An antibody Fv against a DUF1488 protein

How does an antibody hold a surface where charged and oily groups lie side by side? Burying a charge costs energy unless a partner replaces the lost water, while a hydrophobic patch needs a matching shape. That was the problem posed by this site on a DUF1488 domain-containing protein from Pseudomonadota. Every structure and every effect on binding described here came from computation, not experiment.

The target sequence was: MEIKFEKKEAYDINNEGLLFDALVDGEKVTCVATREALWEGLEGDQVLSLQAAFEAGQERIQDAARVLIADGVQRSHGLEDLPQPVVVKRAHIAVV

The starting heavy and light variable domains were: VH: QITLKESGPTLVKPTQTLTLTCTVSGFSLSEYVVHWIRQPPGKALEWLGVIGRKGVTNYNAAFMSRLTITKDNSKNQVVLTMNNMDPVDTATYYCARFPKLYPVLDYWGQGTLVTVSS VL: DIQMTQSPSSLSASVGDRVTITCKASQDILNLLAWYQQKPGKAPKLLIYDASNRFTGVPDRFSGSGYGTDFTFTISSLQPEDIATYFCQQGYDSSWTFGQGTKLEIK

The two are predicted to dock like this:
Amino acid sequence: MEIKFEKKEAYDINNEGLLFDALVDGEKVTCVATREALWEGLEGDQVLSLQAAFEAGQERIQDAARVLIADGVQRSHGLEDLPQPVVVKRAHIAVV
Amino acid sequence: QITLKESGPTLVKPTQTLTLTCTVSGFSLSEYVVHWIRQPPGKALEWLGVIGRKGVTNYNAAFMSRLTITKDNSKNQVVLTMNNMDPVDTATYYCARFPKLYPVLDYWGQGTLVTVSS
Amino acid sequence: DIQMTQSPSSLSASVGDRVTITCKASQDILNLLAWYQQKPGKAPKLLIYDASNRFTGVPDRFSGSGYGTDFTFTISSLQPEDIATYFCQQGYDSSWTFGQGTKLEIK
Repeated sequence: MEIKFEKKEAYDINNEGLLFDALVDGEKVTCVATREALWEGLEGDQVLSLQAAFEAGQERIQDAARVLIADGVQRSHGLEDLPQPVVVKRAHIAVV
Repeated sequence: QITLKESGPTLVKPTQTLTLTCTVSGFSLSEYVVHWIRQPPGKALEWLGVIGRKGVTNYNAAFMSRLTITKDNSKNQVVLTMNNMDPVDTATYYCARFPKLYPVLDYWGQGTLVTVSS
Repeated sequence: DIQMTQSPSSLSASVGDRVTITCKASQDILNLLAWYQQKPGKAPKLLIYDASNRFTGVPDRFSGSGYGTDFTFTISSLQPEDIATYFCQQGYDSSWTFGQGTKLEIK
């Protein structure tokens, strides 16, 4: 299973957090990095914007998303049944 | 009860260095960050900068050459230092708290007017 | 820097009137816009965050709307205690900026 991430100039934000997309064997999976994950779970020290915090911590956020997607696909018996958005929280970032 | 209060001189001569202290209560500077903002009389608010929980600073580019923000968590103090003051720097100076979930300032100090004149 | 253009600069209205203030961003800021109230000699108070959400304790006559670049703040029925200057603030980038404010007076 190959997981890539779309790079954007700006990411949409909702009440839960910053929305970003994974491509899982070419199929789009929507992810959200929670505001808590961005401001408390990264080394931005709460002085960055949500966009800047995401960009600065992008590798760690994406690594956490890879783990969550891989685990979720195994539990749901395929990508079509994967619950979305995939929610990346502070705790998920702490372990990668 | 959450409070912030600015203290320091109210009159500064041109070229002098301004030092203002924000004293906070009701929250910890190890958990929350405090921003500095100013408002020249009759003009828009200007964001000056912030110091993070671990000491990382972020300053408005227009002021960064003469602006320093420091803090002492044990004293509940955040200190603004601005070098080379000019009459155009006459303003009310505020400190305010970032609540972590929204890019806003939820609690503000009462502000202190600093006049820069000869 | 993202410029926030607020209009009108001042406004006179009667008690009970619907009051509308606008704020325009020089670029897309999504919904990352706040509204504040400031009375003379007093600390600013947060009213609205994320363009449309009332902060705790804010009366429901205050509301906000908008997304992208164009934002509106509304007082549905003006009260005497609402005399103040109102201003918007963007939190989209790392360097926050404010509108110049709208001074609201009673006729």

Numbering ran sequentially along each chain, without an antibody scheme. At the outset, heavy CDR-H2 lay along the target loop from Asp45 to Val47, CDR-H3 met the helix carrying Arg35 and Trp39, and light CDR-L1 sat near target Ile13. Each trial was made from the best design so far and compared with it.

Trial 1 made two swaps in CDR-L1, light N31L and L32F. Asn31 had only grazed target Ile13, while Leu32 had rested against it. The result was a predicted gain, and both swaps were carried forward. Leu31 and Phe32 now lay against target Tyr11, with Phe32 also reaching Leu50, and heavy Arg53 and Lys54 added hydrogen bonds to the target backbone. Better burial of Tyr11 probably helped, although this trial could not divide the credit.

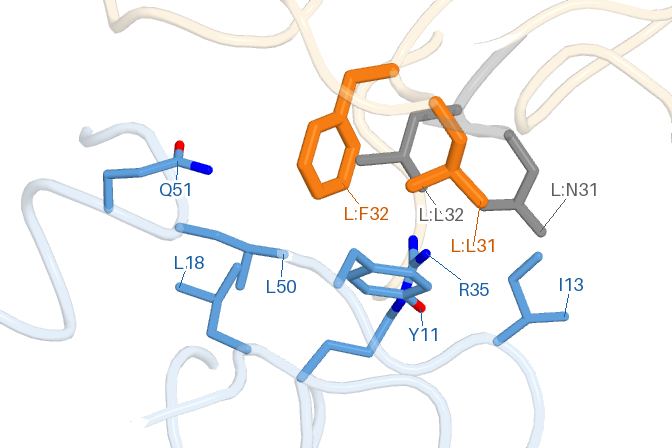
Light N31L and L32F are shown with old side chains in gray, new ones in orange, and target residues, including Tyr11, Ile13 and Leu50, in blue. Here and below, any dashes link polar atoms that lie close in one sampled model; some don't hold up in repeat predictions, and the text doesn't count them.

Trial 2 was heavy S30T, in CDR-H1, where the serine had no lasting contact with the target. Predicted binding was essentially unchanged, and the swap was left behind. Threonine made no lasting contact either, so its extra methyl group presumably had nothing to cover.

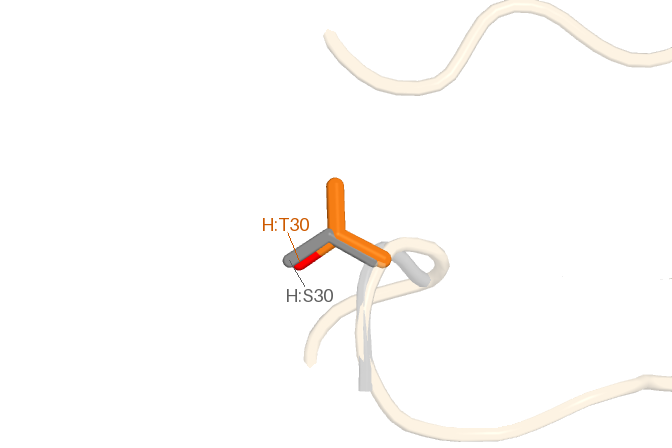
Heavy S30T is shown, with no target residue near enough to draw.

Trial 3 combined heavy K100G and L101G in CDR-H3. Lys100 had brushed target Trp39, Glu40 and Gln46, while Leu101 had leaned on Arg35 and Glu36 and hydrogen-bonded to Arg35 through its backbone. The predicted effect was neutral, and neither swap was kept. Gly101 retained that bond, which needs no side chain. Elsewhere, heavy Arg53 gained a salt bridge to target Glu40 as some CDR-H2 hydrogen bonds disappeared. Either the two side chains contributed little, or the rearrangement compensated.

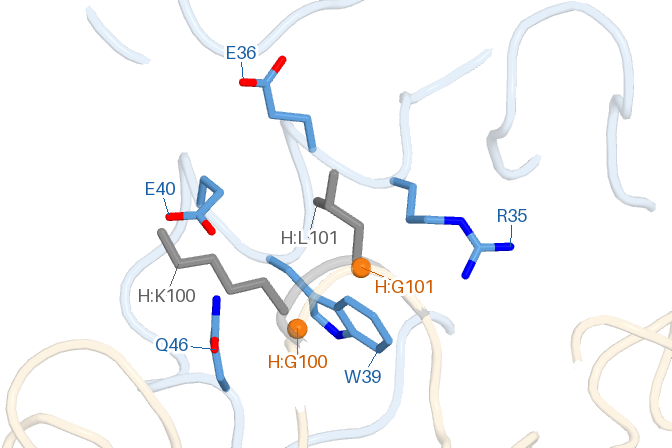
Heavy K100G and L101G appear beside target Arg35, Glu36, Trp39, Glu40 and Gln46.

Trial 4 paired heavy K100W with light F32Y. The lysine had sat loosely by target Trp39, and the phenylalanine against Tyr11 and Leu50. A large predicted loss followed, and the pair was dropped. The complex could not be modelled reliably, leaving no contacts to interpret. Tryptophan may have been too bulky, or the tyrosine hydroxyl ill suited to a hydrophobic patch.

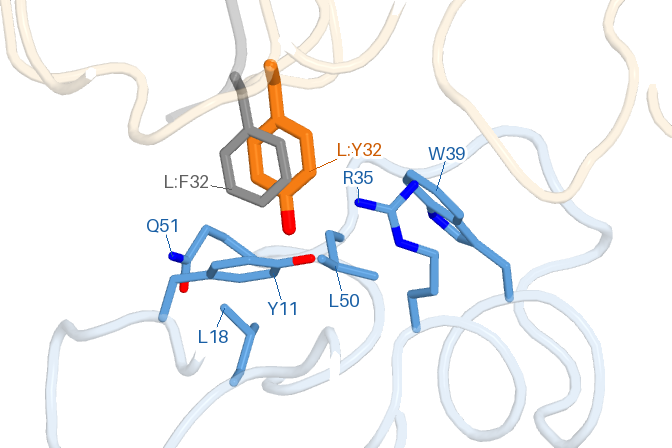
Light F32Y is shown among target residues including Tyr11, Leu18 and Leu50.

Trial 5 brought together heavy G52F and light L31G. Gly52, in CDR-H2, had just reached target Asp45 and Val47, and Leu31 had covered part of Tyr11. The predicted effect was strongly negative, and the swaps were discarded. No dependable binding arrangement emerged. A ring in place of glycine could have crowded the target loop, and removing leucine could have uncovered Tyr11, but neither cause was isolated.

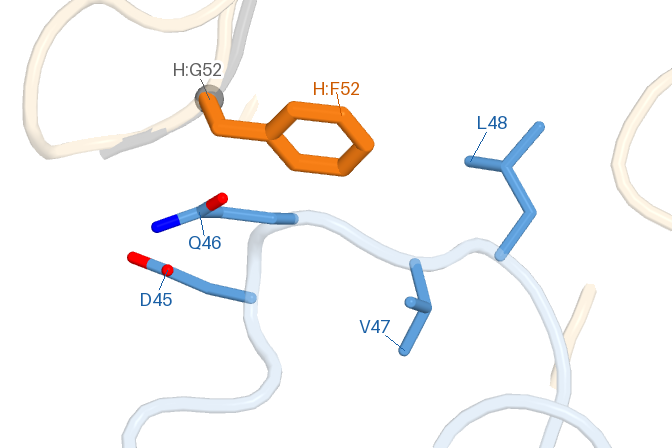
Heavy G52F appears next to target Asp45, Gln46, Val47 and Leu48.

Trial 6 was light L31N, returning the leucine on target Tyr11 to the starting asparagine. This gave a predicted loss, so leucine stayed. Asn31 hydrogen-bonded to target Asn15 instead of covering Tyr11, and light Leu30 and Phe32 picked up contact with Ile13. This single swap showed that Leu31 mattered in its own right, probably because a polar bond competing with water repaid less than hydrophobic burial.

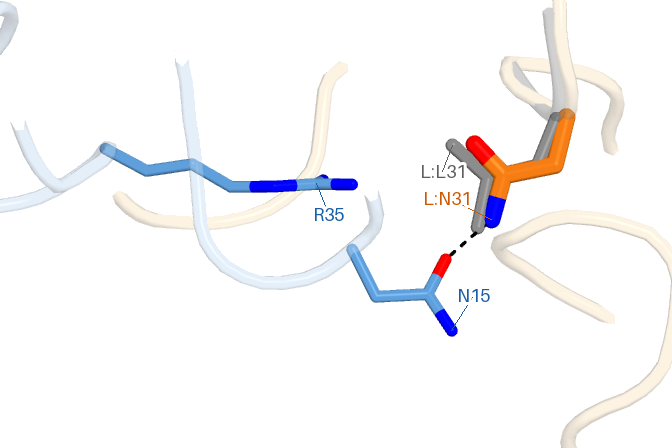
Light L31N is shown with target Asn15 and Arg35, the old binder laid onto the new pose.

Trial 7 changed CDR-H3 with heavy K100F and P103D. Lys100 had skimmed target Trp39, Glu40 and Gln46, while Pro103 had sat against Trp39. The predicted loss was large, and neither swap survived. The variant could not be placed on the target with confidence. Aspartate would plausibly be unwelcome beside an indole ring on an acidic helix, though the phenylalanine may have shared the blame.

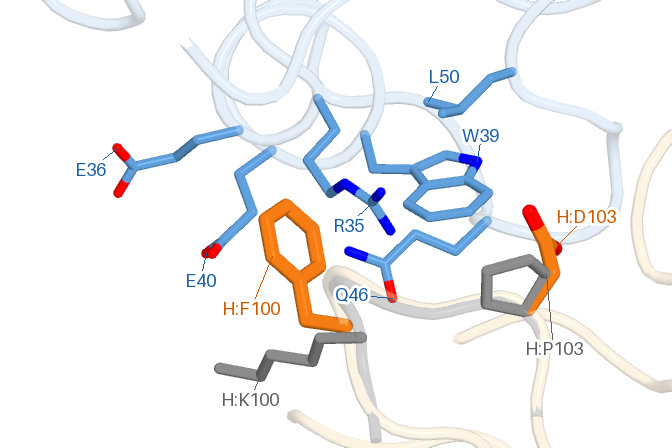
Heavy K100F and P103D are laid onto the earlier design's pose, near target Arg35, Trp39 and Glu40.

Trial 8 combined heavy P103G with light S94E. The proline had contacted target Trp39, and the serine, in CDR-L3, had hydrogen-bonded to the backbone of target Ser49. The predicted effect was negative, and the pair was set aside. Gly103 only brushed Arg35 and Trp39, and its neighbours, heavy Leu101 and Tyr102, no longer rested on Arg35. Glu94 lay against target Leu48 without the serine's bond. Each swap removed an interaction, so either could have been responsible.

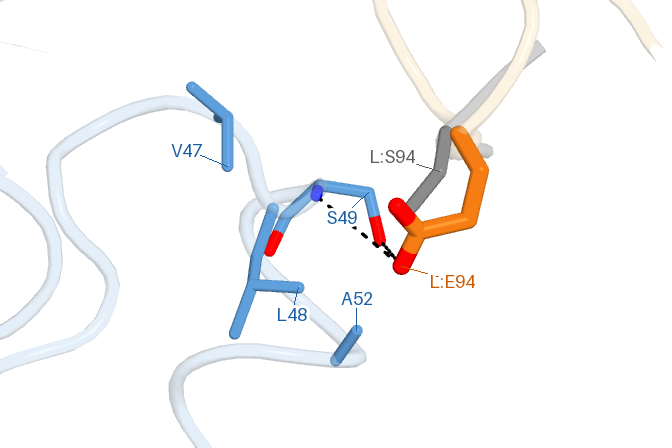
Light S94E appears with target Val47, Leu48, Ser49 and Ala52.

Trial 9 was light D93H, at a CDR-L3 position in marginal contact with target Ser49. Predicted binding held level, and aspartate was retained. His93 made a hydrogen bond to target Gln51, and light Phe32 and Tyr92 reached Leu18, but heavy Arg53 and Lys54 lost bonds to the target backbone. The changes seemed to cancel.

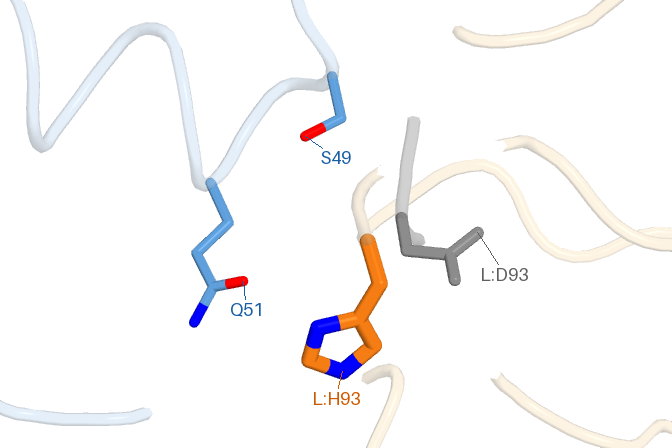
Light D93H is shown beside target Ser49 and Gln51.

Trial 10, light L31I, exchanged the leucine on target Tyr11 for its isomer. There was no appreciable predicted change, and leucine remained. Ile31 kept the Tyr11 contact and added target Ile13. Taken with the asparagine result, this suggested that hydrophobic character mattered more here than exact branching.

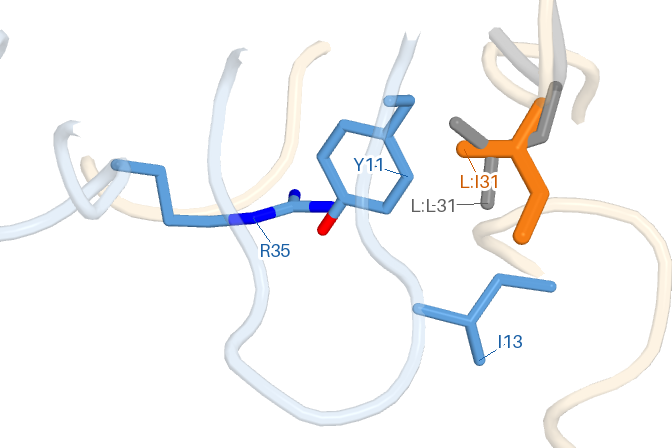
Light L31I appears with target Tyr11, Ile13 and Arg35.

Trial 11 joined heavy K100N to light D50S. Lys100 had made only glancing contacts around target Trp39, whereas Asp50, in CDR-L2, had formed a salt bridge with target Arg35. The outcome was a large predicted loss, and both swaps were rejected. There was no trustworthy model of the complex. Since glycine had been tolerated at heavy position 100 in trial 3, the missing charge partner was the likelier cause, but D50S was never tested alone.

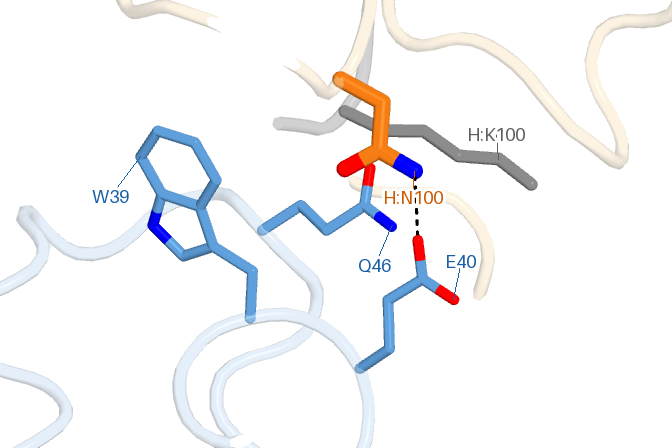
Heavy K100N is shown near target Trp39, Glu40 and Gln46.

Trial 12 was heavy P99L, in CDR-H3, where the proline had no lasting contact with the target. The predicted effect was positive, and this became the best design so far. Leu99 made no steady contact either. However, heavy Arg53 gained a salt bridge to target Glu40 while giving up a backbone-to-backbone bond with Asp45, heavy Val56 met target Val47, and light Ser94 met target Leu48. The benefit was presumably indirect, perhaps because removing proline's backbone constraint let the loops settle differently.

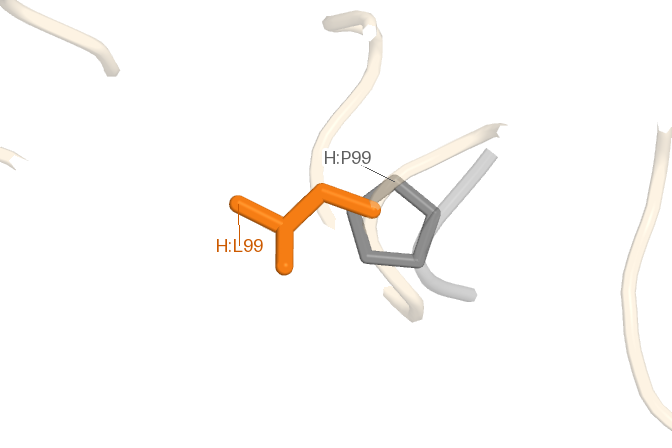
Heavy P99L is shown, with no target residue near enough to draw.

Trial 13, heavy I51V, shortened a CDR-H2 residue that had scarcely reached target Val47. It brought a predicted loss and was not kept. Valine's contact was just as slight, and light Ser94 slipped off target Leu48. The contacts explained little, though isoleucine may have supported the loop from within the antibody.

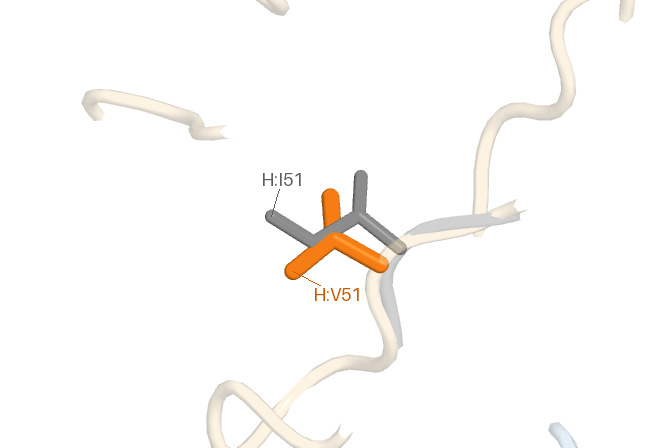
Heavy I51V appears alone, no target residue being close enough to draw.

Trial 14 replaced the same isoleucine, at the fringe of target Val47, through heavy I51M. Here too the predicted effect was negative, and isoleucine stayed. Methionine hardly touched Val47. Heavy Arg53 gained a salt bridge to target Asp45, but heavy Gly55 and Val56 lost their backbone bonds to it. With both a shorter and a more flexible replacement faring worse, isoleucine's particular shape probably helped position CDR-H2.

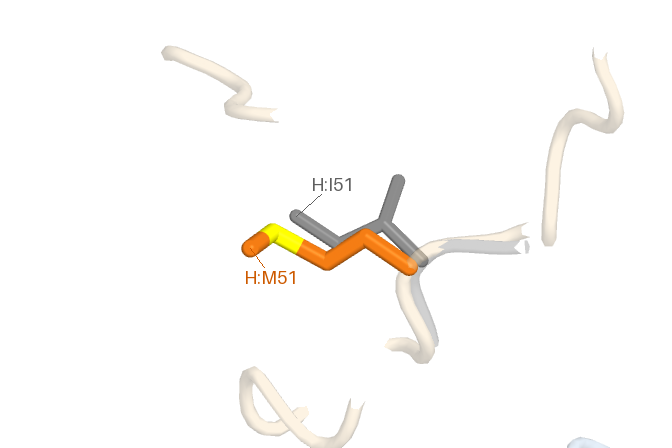
Heavy I51M is shown, with no target residue within drawing distance.

Trial 15 was light Y92R, in CDR-L3. The tyrosine had hydrogen-bonded to target Glu9 and rested against Gln51. Neither a gain nor a loss was predicted, so tyrosine remained. Arg92 formed a salt bridge with Glu9 and a backbone hydrogen bond to target Ser49, apparently an even trade. An exposed salt bridge often adds little, because both charges are already comfortable in water.

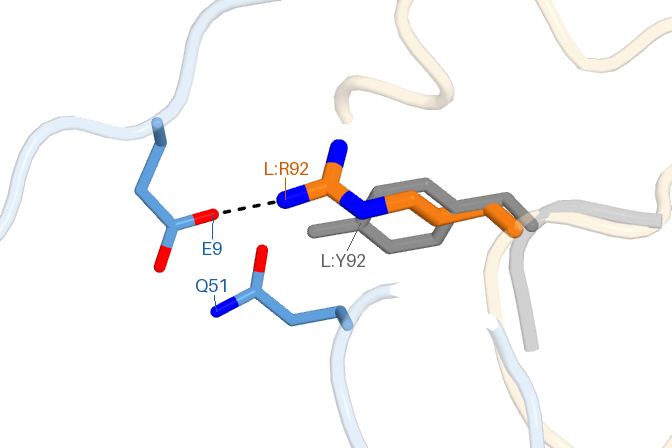
Light Y92R appears beside target Glu9 and Gln51.

Trial 16 combined light L30I and F32V. Leu30 had lain against target Ala10 and Tyr11, and Phe32 against Tyr11 and Leu50. The predicted effect was strongly negative, and the pair was dropped. Ile30 still met Tyr11, but Val32 had no steady contact. Hydrogen bonds from heavy Gly55 and light Tyr67 and Tyr92 vanished, and light Asp50 came close to the like charge of target Glu16. Losing the ring's reach was a plausible cause, although L30I could have contributed.

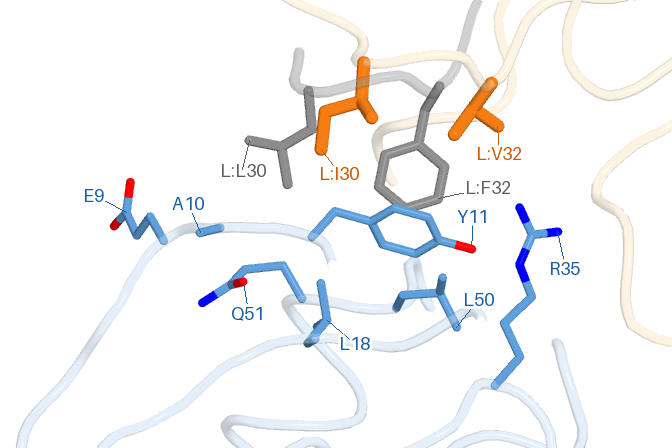
Light L30I and F32V are shown among target residues including Ala10, Tyr11 and Leu50.

Trial 17 paired heavy L101Y with light L31S. Leu101 had contacted target Arg35 and Glu36, and Leu31 had rested on Tyr11. This produced a large predicted loss, and neither swap was kept. The binding geometry was too uncertain to read. A small polar residue at light position 31 probably served Tyr11 poorly, as asparagine had, and the new tyrosine may also have crowded the helix.

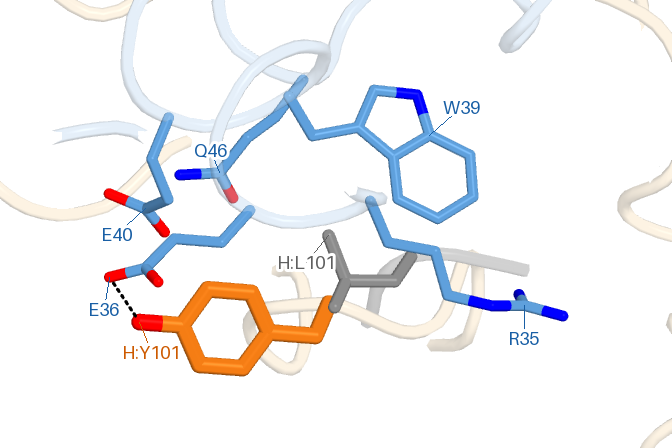
Heavy L101Y appears with target Arg35, Glu36, Trp39, Glu40 and Gln46.

The best design overall was that of trial 12, carrying light N31L, light L32F and heavy P99L. It showed a large predicted gain over the start, with a confidently modelled interface.

Its sequences were: VH: QITLKESGPTLVKPTQTLTLTCTVSGFSLSEYVVHWIRQPPGKALEWLGVIGRKGVTNYNAAFMSRLTITKDNSKNQVVLTMNNMDPVDTATYYCARFLKLYPVLDYWGQGTLVTVSS VL: DIQMTQSPSSLSASVGDRVTITCKASQDILLFLAWYQQKPGKAPKLLIYDASNRFTGVPDRFSGSGYGTDFTFTISSLQPEDIATYFCQQGYDSSWTFGQGTKLEIK

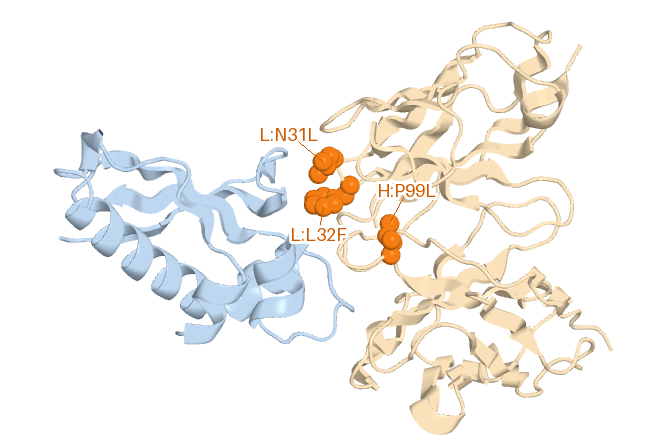
The whole final complex is shown with the target in pale blue, the binder in pale orange, and side chains that differ from the start as orange spheres.

So what did this target want from a binder? The predictions favored hydrophobic cover for target Tyr11 and Leu50, with leucine or isoleucine at light position 31, flanked by Leu30 and Phe32. In the favored model, heavy residues 53 to 56 held target Asp45 through their backbone, heavy Asn58 bonded to the backbone of Val47, and heavy Phe98 and Pro103 lay against Trp39. Charges were paired, light Asp50 with target Arg35 and heavy Arg53 with Glu40, while light Ser94 bonded to the backbone of target Ser49. Behind the contacts, the predictions preferred isoleucine at heavy position 51 and leucine over proline at heavy position 99. Light position 92 accepted either tyrosine or arginine opposite target Glu9.

The predictions argued against a polar residue at light position 31 and against valine or methionine at heavy position 51. Less certainly, because these swaps came in pairs, they discouraged shrinking or hydroxylating light Phe32, replacing light Asp50, light Ser94 or heavy Pro103, and putting aromatic bulk at heavy positions 52, 100 or 101.